# Mutations in a minibinder directed at a SiaC family protein

The target was a SiaC family regulatory phosphoprotein domain-containing protein from Cytophagales.

Target sequence: MKSLFVAEKYYTPQVSFNIENSLFEITGESFSEYSMDFYEPILSWLEAYTQQYSQTILFNFKVSYFNTSSSRRFYEILKILDGYHKAAKGYVMVNWFASPDDMDMIESGEDFKEDFDMPFEIVLKERSLVA

Starting binder sequence: SRQEAIVEGIEKVFEKYKPEYKELPQEFRILIRAFLFEMKHEGADEKLVSELKELLDEYEPELNEEQKKFVNKLREVLQ

Structure prediction before any mutation:
């Protein structure tokens, strides 16, 4: 299957799942009211990948804001990854990026981390001062 | 303002009733925090307050007595 790329839009993040280096990233803000329309093909792609492959997955959430609709989609993504881990199909590492001064994002990451068995790390990184 | 009081009230419930929050079903716990996050960013407008009330009602049948303690405190704030 081919790598997945979805360009950033105003309400939806960039998605880059690169099968050549096993680096899967979601970057930006996710606050569409119609998150299922955006995430359904992404979820379908990830379901297919995890069914067909046994490679390492390095999954990075580089999300600076998300709404409740997107939170439901993130939970679904993480369930797919945790299932891949539990089936011992391959190594999974989830990195949840958050600014050290963004306690809400940090606490959200900790809530997600607590619910899954796969390796999951909160990565504290300061926001760029350059726009 | 009422919206600021709602956010502050929810934050106080999280802090005061942390053990009860931790015992909630996984998805329910994540979604409640997502509502607080959105309310802090966008304001606790009537739409978000109504949607949070609907979430609380949706999960109520699945909760035990201790879990309901946290939810009832949230309902008090949303009044």
């Amino acid at each position: 299957m081919k790598s997945l790329f979805v360009a950033e839009k105003y309400y939806t993040p960039q998605v880059s799942f690169n099968i050549e280096n096993s680096l899967f990233e979601i970057t930006g803000e996710s606050f569409s009211e119609y998150s299922m329309d955006f995430y359904e093909p992404i979820l379908s792609w990830l379901e297919a990948y995890t069914q067909q492959y046994s490679q390492t997955i390095l999954f990075n959430f580089k999300v600076s804001y998300f709404n409740t609709s997107s939170s439901r989609r993130f939970y679904e993504i993480l369930k797919i990854l945790d299932g891949y881990h539990k089936a011992a199909k391959g190594y999974v590492m989830v990195n949840w990026f958050a600014s050290p001064d963004d306690m809400d994002m940090i606490e959200s990451g900790e809530d997600f981390k607590e619910d899954f068995d796969m390796p999951f790390e909160i990565v504290l990184k300061e926001r760029s001062l350059v726009a | 303002s009422r919206q600021e009081a709602i956010v502050e009230g929810i934050e106080k419930v999280f802090e005061k009733y942390k053990p009860e929050y931790k015992e909630l079903p996984q998805e329910f716990r994540i979604l409640i925090r997502a509502f607080l996050f959105e309310m802090k960013h966008e304001g606790a407008d009537e739409k978000l307050v109504s949607e949070l009330k609907e979430l609380l009602d949706e999960y109520e049948p699945e909760l035990n007595e201790e879990q309901k303690k946290f939810v009832n405190k949230l309902r008090e704030v949303l009044q």

All structures and outcomes were computed, and none was confirmed by experiment.

(1) Mutating binder histidine 41 to aspartate decreased the predicted affinity. In the template, the best design so far, His41 on helix 3 lay against target Tyr65. The variant could not be placed reliably on the target, so its contacts were unknown, but a short carboxylate was probably a poorer partner for the aromatic ring. The starting design remained the template.

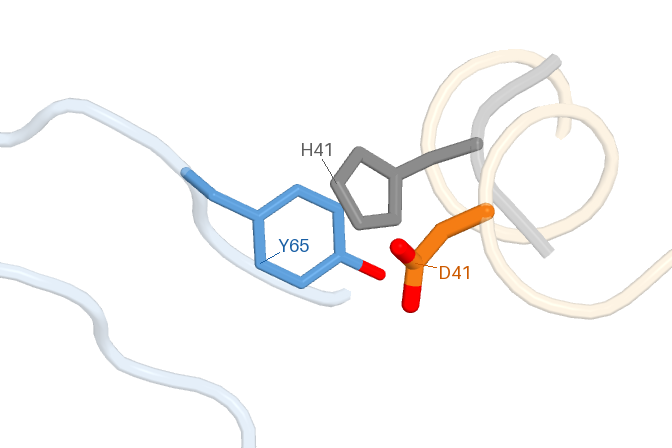
Histidine 41 to aspartate near target Tyr65, with the old side chain in gray, the new one in orange and the target residue in blue. These views use one predicted model apiece and draw its polar contacts as dashes; the discussion ignores those that don't recur across predictions.

(2) The variant combining alanine 34 to leucine, phenylalanine 37 to isoleucine and glutamate 38 to aspartate was predicted to bind less tightly than the template. Along helix 3, Ala34 had touched target Thr68, and Phe37 had covered target Tyr65, Phe66, Asp104 and Met105. Binder Glu38 had met target Asn67 and hydrogen bonded to the side chain and backbone of Thr68. No dependable complex emerged, and crowding at 34, the lost ring at 37 or shorter reach at 38 could each have contributed. None was kept.

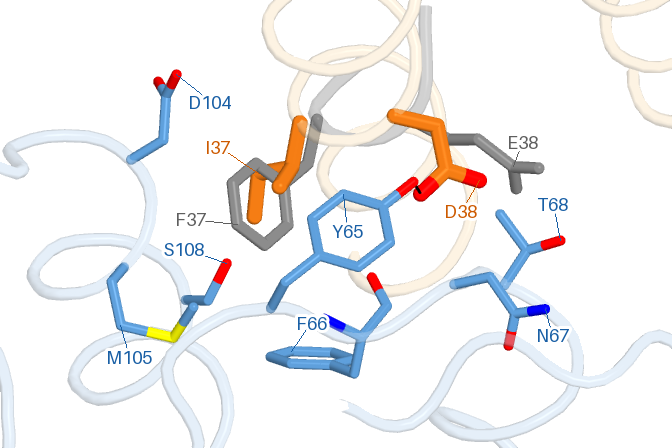
Phenylalanine 37 to isoleucine and glutamate 38 to aspartate near target Tyr65, Phe66, Asn67, Thr68, Asp104 and Met105.

(3) With arginine 33 to asparagine, the binder ranked below the template in predicted binding. Arg33, on helix 3, had formed salt bridges with target Glu107 and Asp111. The variant's placement was uncertain, but a short, neutral amide presumably could not replace that charge pairing. Arg33 stayed.

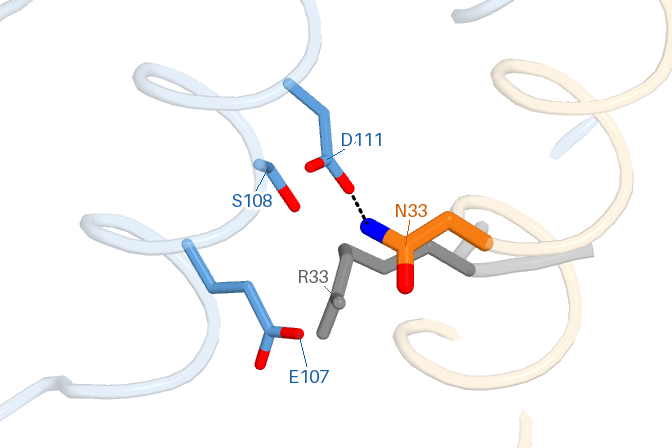
Arginine 33 to asparagine beside target Glu107, Ser108 and Asp111.

(4) With isoleucine 30 to valine, the target was expected to be held more tightly. Val30, on helix 3, touched the same target residues as isoleucine had: Tyr75, Asp111 and Phe112. Nearby, binder Glu27 gained backbone hydrogen bonds to target Tyr75 and Asp115, and binder Arg29 settled against target Glu114. The smaller hydrophobic side chain may have let its neighbors fit more closely. This variant became the template.

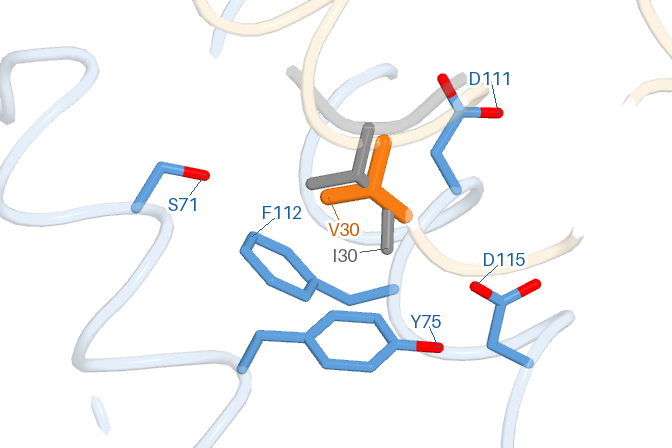
Isoleucine 30 to valine among target Tyr75, Asp111, Phe112 and Asp115.

(5) Introducing leucine 31 to arginine greatly decreased the predicted affinity. Leu31, on helix 3, had rested against target Arg72. No reliable binding position was found, although lost nonpolar contact and repulsion between the arginines were both plausible causes. The mutation was discarded.

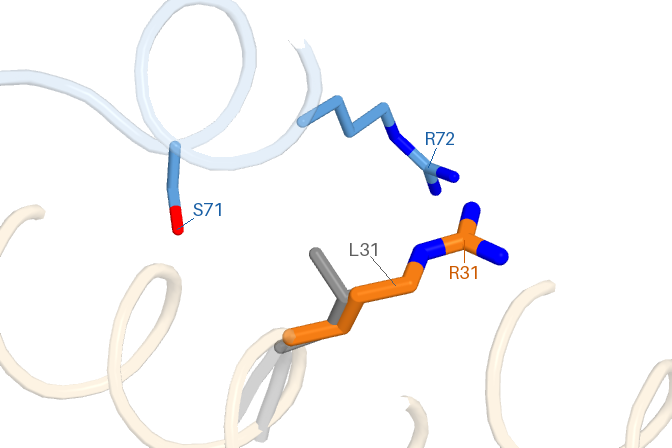
Leucine 31 to arginine, overlaid on the template's pose, near target Ser71 and Arg72.

(6) The variant carrying tyrosine 21 to arginine, lysine 40 to arginine and leucine 55 to glutamine was predicted to bind far less tightly than the template. Tyr21 on helix 2 had hydrogen bonded to target Asp111, Lys40 on helix 3 had paired with target Asp104, and Leu55 on helix 4 had only grazed target Arg72. With the new complex poorly defined, altered polar contacts could not be separated from a possible disturbance of the binder's fold. The template was unchanged.

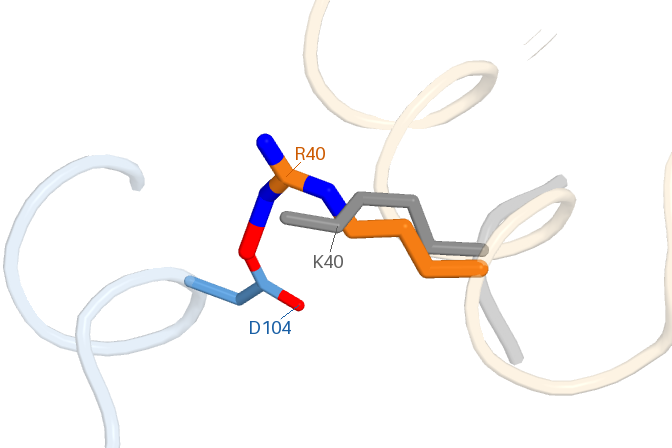
Lysine 40 to arginine beside target Asp104.

(7) With glutamine 26 to asparagine, phenylalanine 35 to histidine and lysine 47 to glutamine, the binder ranked far below the template in computed affinity. Gln26, in the loop before helix 3, had touched target Asp115, and Phe35 on helix 3 had touched target Thr68. Lys47 on helix 4 had formed a salt bridge with target Glu33. Shorter reach, a more polar ring or the lost charge might have mattered, but the model was too uncertain to tell. All were dropped.

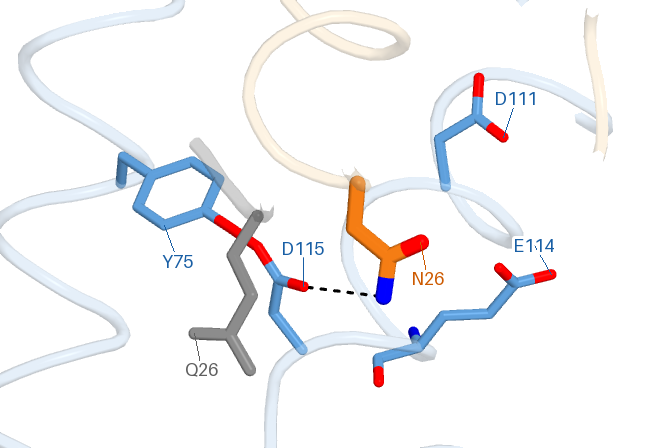
Glutamine 26 to asparagine near target Tyr75, Asp111, Glu114 and Asp115.

(8) With glutamate 27 to tryptophan, valine 30 to leucine and histidine 41 to glycine, the target was expected to be held much more weakly. Loop residue Glu27 and nearby Val30 had both contacted target Tyr75, while His41 had met target Tyr65. The variant had no trustworthy placement. Added bulk near Tyr75 or the missing side chain at 41 could have been responsible, and the template was retained.

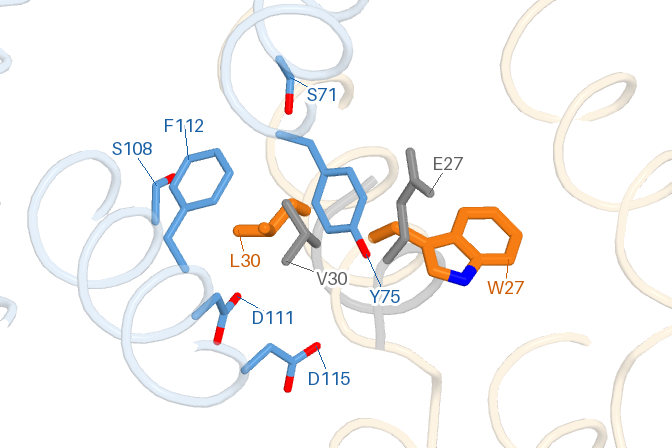
Valine 30 to leucine and glutamate 27 to tryptophan near target Tyr75, Asp111, Phe112 and Asp115.

(9) Introducing valine 30 to isoleucine, phenylalanine 37 to tyrosine and glutamate 42 to phenylalanine sharply decreased the predicted affinity. These helix 3 mutations reversed the favorable change of variant 4, added a hydroxyl to the ring facing target Phe66 and Met105, and enlarged a residue that had only brushed target Tyr65. The new contacts were unresolved, as was each mutation's share of the loss. None was carried forward.

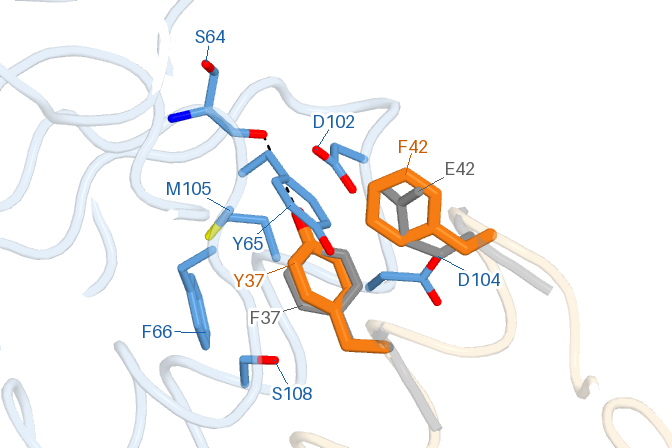
Phenylalanine 37 to tyrosine and glutamate 42 to phenylalanine near target Tyr65, Phe66, Asp104 and Met105.

(10) The phenylalanine 35 to leucine variant was predicted to bind far less tightly than the template. Phe35 had lain against target Thr68, and no credible complex was obtained with leucine. Hydrophobicity alone thus seemed insufficient, perhaps because the broad ring covered Thr68 better or supported the binder's own helices. Phe35 was kept.

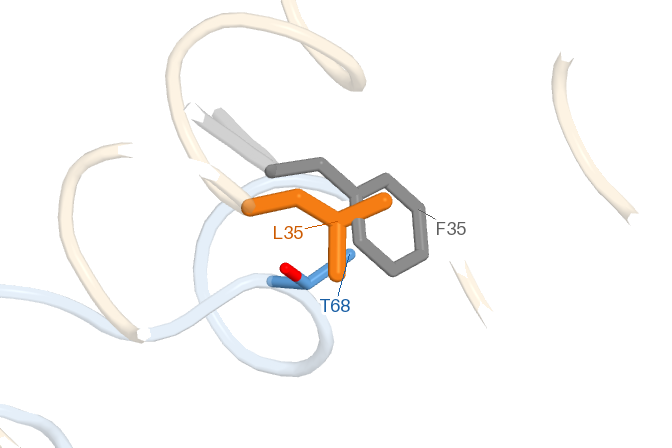
Phenylalanine 35 to leucine beside target Thr68.

(11) With valine 30 to glutamate, leucine 31 to tyrosine and phenylalanine 37 to asparagine, the binder ranked far below the template in predicted binding. Its orientation was unresolved. Judging from the template, Glu30 would have brought a negative charge beside target Asp111 and Phe112, Tyr31 might have crowded target Arg72, and Asn37 would have offered little nonpolar surface to target Phe66. No single cause was isolated, and the variant was set aside.

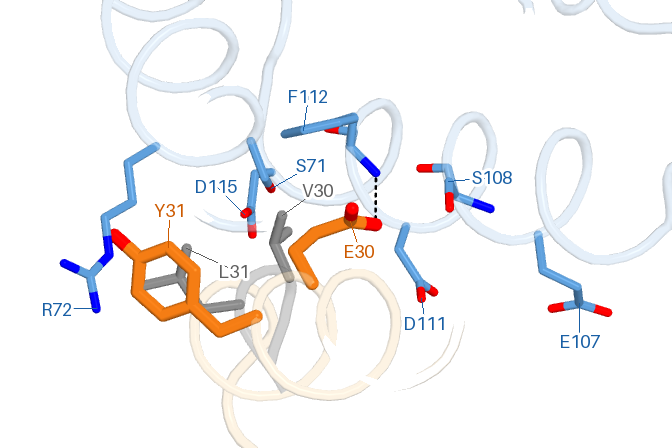
Valine 30 to glutamate and leucine 31 to tyrosine near target Ser71, Arg72, Asp111 and Phe112.

(12) With glutamate 27 to tryptophan alone, the target was expected to be held much more weakly. Glu27 had leaned on target Tyr75 and made backbone hydrogen bonds to Tyr75 and Asp115. The variant could not be positioned with confidence, but the bulky indole may have displaced the loop. This mutation was therefore enough for a large loss, though that did not clear its companions in variant 8. Glu27 stayed.

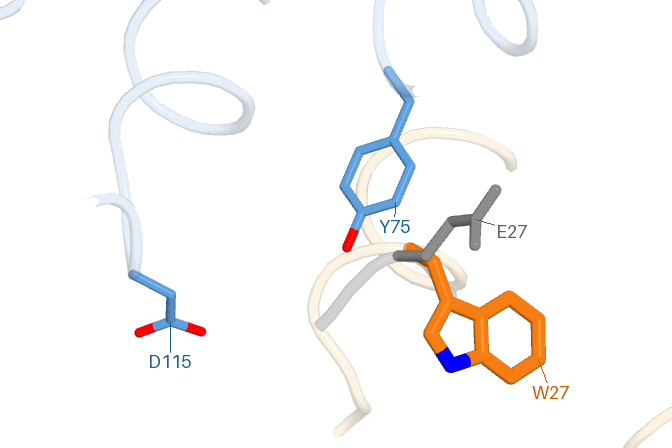
Glutamate 27 to tryptophan beside target Tyr75 and Asp115.

(13) Introducing glutamate 27 to valine, arginine 33 to lysine and lysine 47 to tyrosine greatly decreased the computed affinity. No reliable interface was modelled. Branched valine could have distorted the loop near target Tyr75, lysine may have spanned target Glu107 and Asp111 less well than arginine, and tyrosine lacked the charge to pair with target Glu33. These effects were not separable, and the template stood.

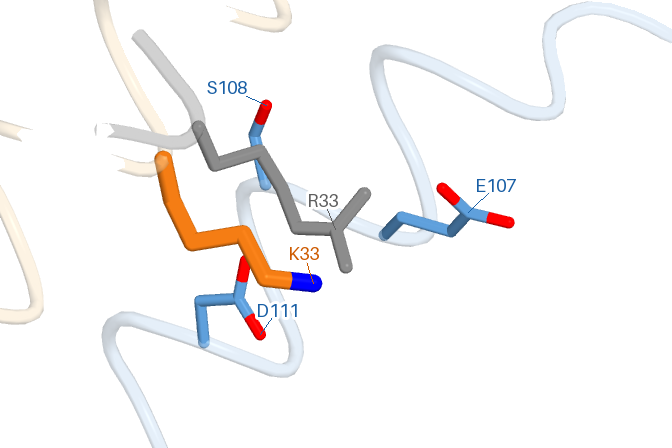
Arginine 33 to lysine beside target Glu107, Ser108 and Asp111.

(14) The leucine 31 to glutamate variant was predicted to bind far less tightly than the template. Glutamate might in principle have paired with target Arg72, but no well-defined complex appeared. Since both charges had now fared badly at this position, the likelier requirement was leucine's nonpolar surface, perhaps against the hydrocarbon stretch of Arg72. Leu31 was retained.

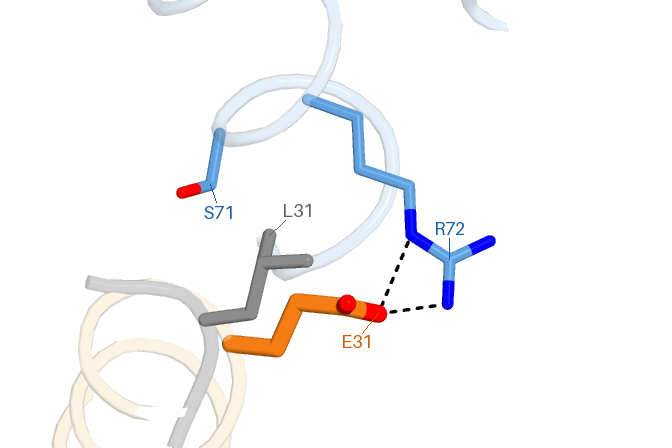
Leucine 31 to glutamate beside target Ser71 and Arg72.

(15) With glutamine 26 to arginine, the binder ranked far above the template in predicted binding. Arg26 preserved the loop's contact with target Asp115 and added a hydrogen bond to that residue's backbone. This bond, along with a positive charge near an acidic surface, apparently outweighed the close approach to the like-charged target Lys86. The variant became the template.

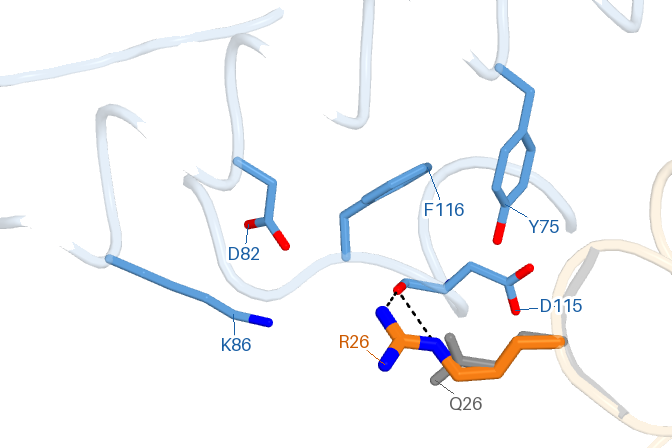
Glutamine 26 to arginine near target Tyr75, Asp82, Lys86, Asp115 and Phe116.

(16) With lysine 18 to arginine, arginine 26 to lysine and phenylalanine 37 to methionine, the target was expected to be held more tightly. On helix 2, Arg18 formed a salt bridge with target Glu107, whereas Lys18 had lacked a consistent partner. Lys26 still touched target Asp115, losing the backbone hydrogen bond but also the proximity to target Lys86. Met37 kept contact with target Phe66 and Asp104 while giving up Tyr65 and Met105. Better charge matching may have explained the gain, but no mutation was tested alone. All three were adopted.

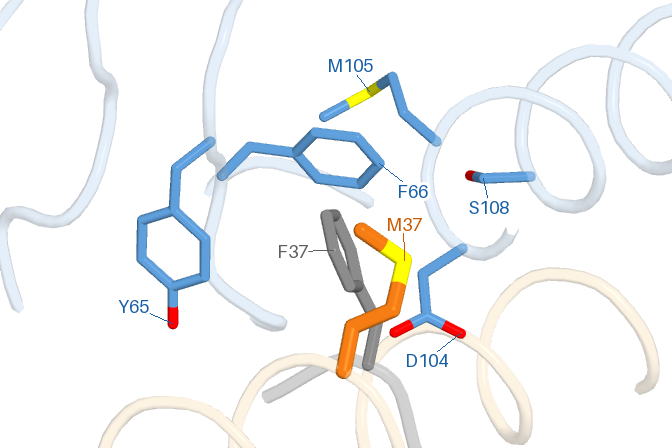
Phenylalanine 37 to methionine among target Tyr65, Phe66, Asp104 and Met105.

Variant 16 was the best design overall, with a confidently modelled interface and far better predicted binding than the start. It differed from the starting binder by Arg18, Lys26, Val30 and Met37.

Final binder sequence: SRQEAIVEGIEKVFEKYRPEYKELPKEFRVLIRAFLMEMKHEGADEKLVSELKELLDEYEPELNEEQKKFVNKLREVLQ

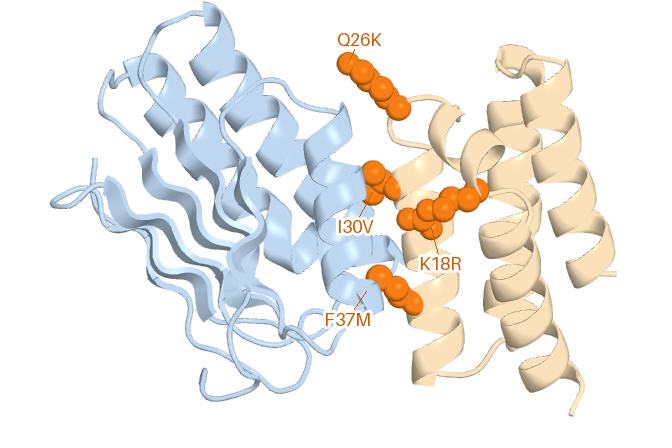
The final complex, with the target in pale blue, the binder in pale orange and side chains that differ from the start as orange spheres.

Overall, the predictions favored a binder that presented positive side chains to the target's acidic helical face, formed by Asp104, Glu107, Asp111, Glu114 and Asp115. Binder Arg18, Lys22, Arg29, Arg33 and Lys40 supplied the salt bridges, Tyr21 added a hydrogen bond, and a long basic residue suited position 26. Helix 3 carried most of the remaining interface, with compact valine at 30, nonpolar leucine at 31, phenylalanine at 35 and histidine at 41. Position 37 accommodated phenylalanine or, alongside other mutations, methionine. Small Ala34 and hydrogen-bonding Glu38 met target Thr68, though neither was varied alone.

The predictions disfavored either charge at binder position 31, tryptophan at 27, asparagine at 33, leucine at 35 and aspartate at 41. Because these variants gave no reliable complex, the chemical reasons remained inferences from the template's contacts.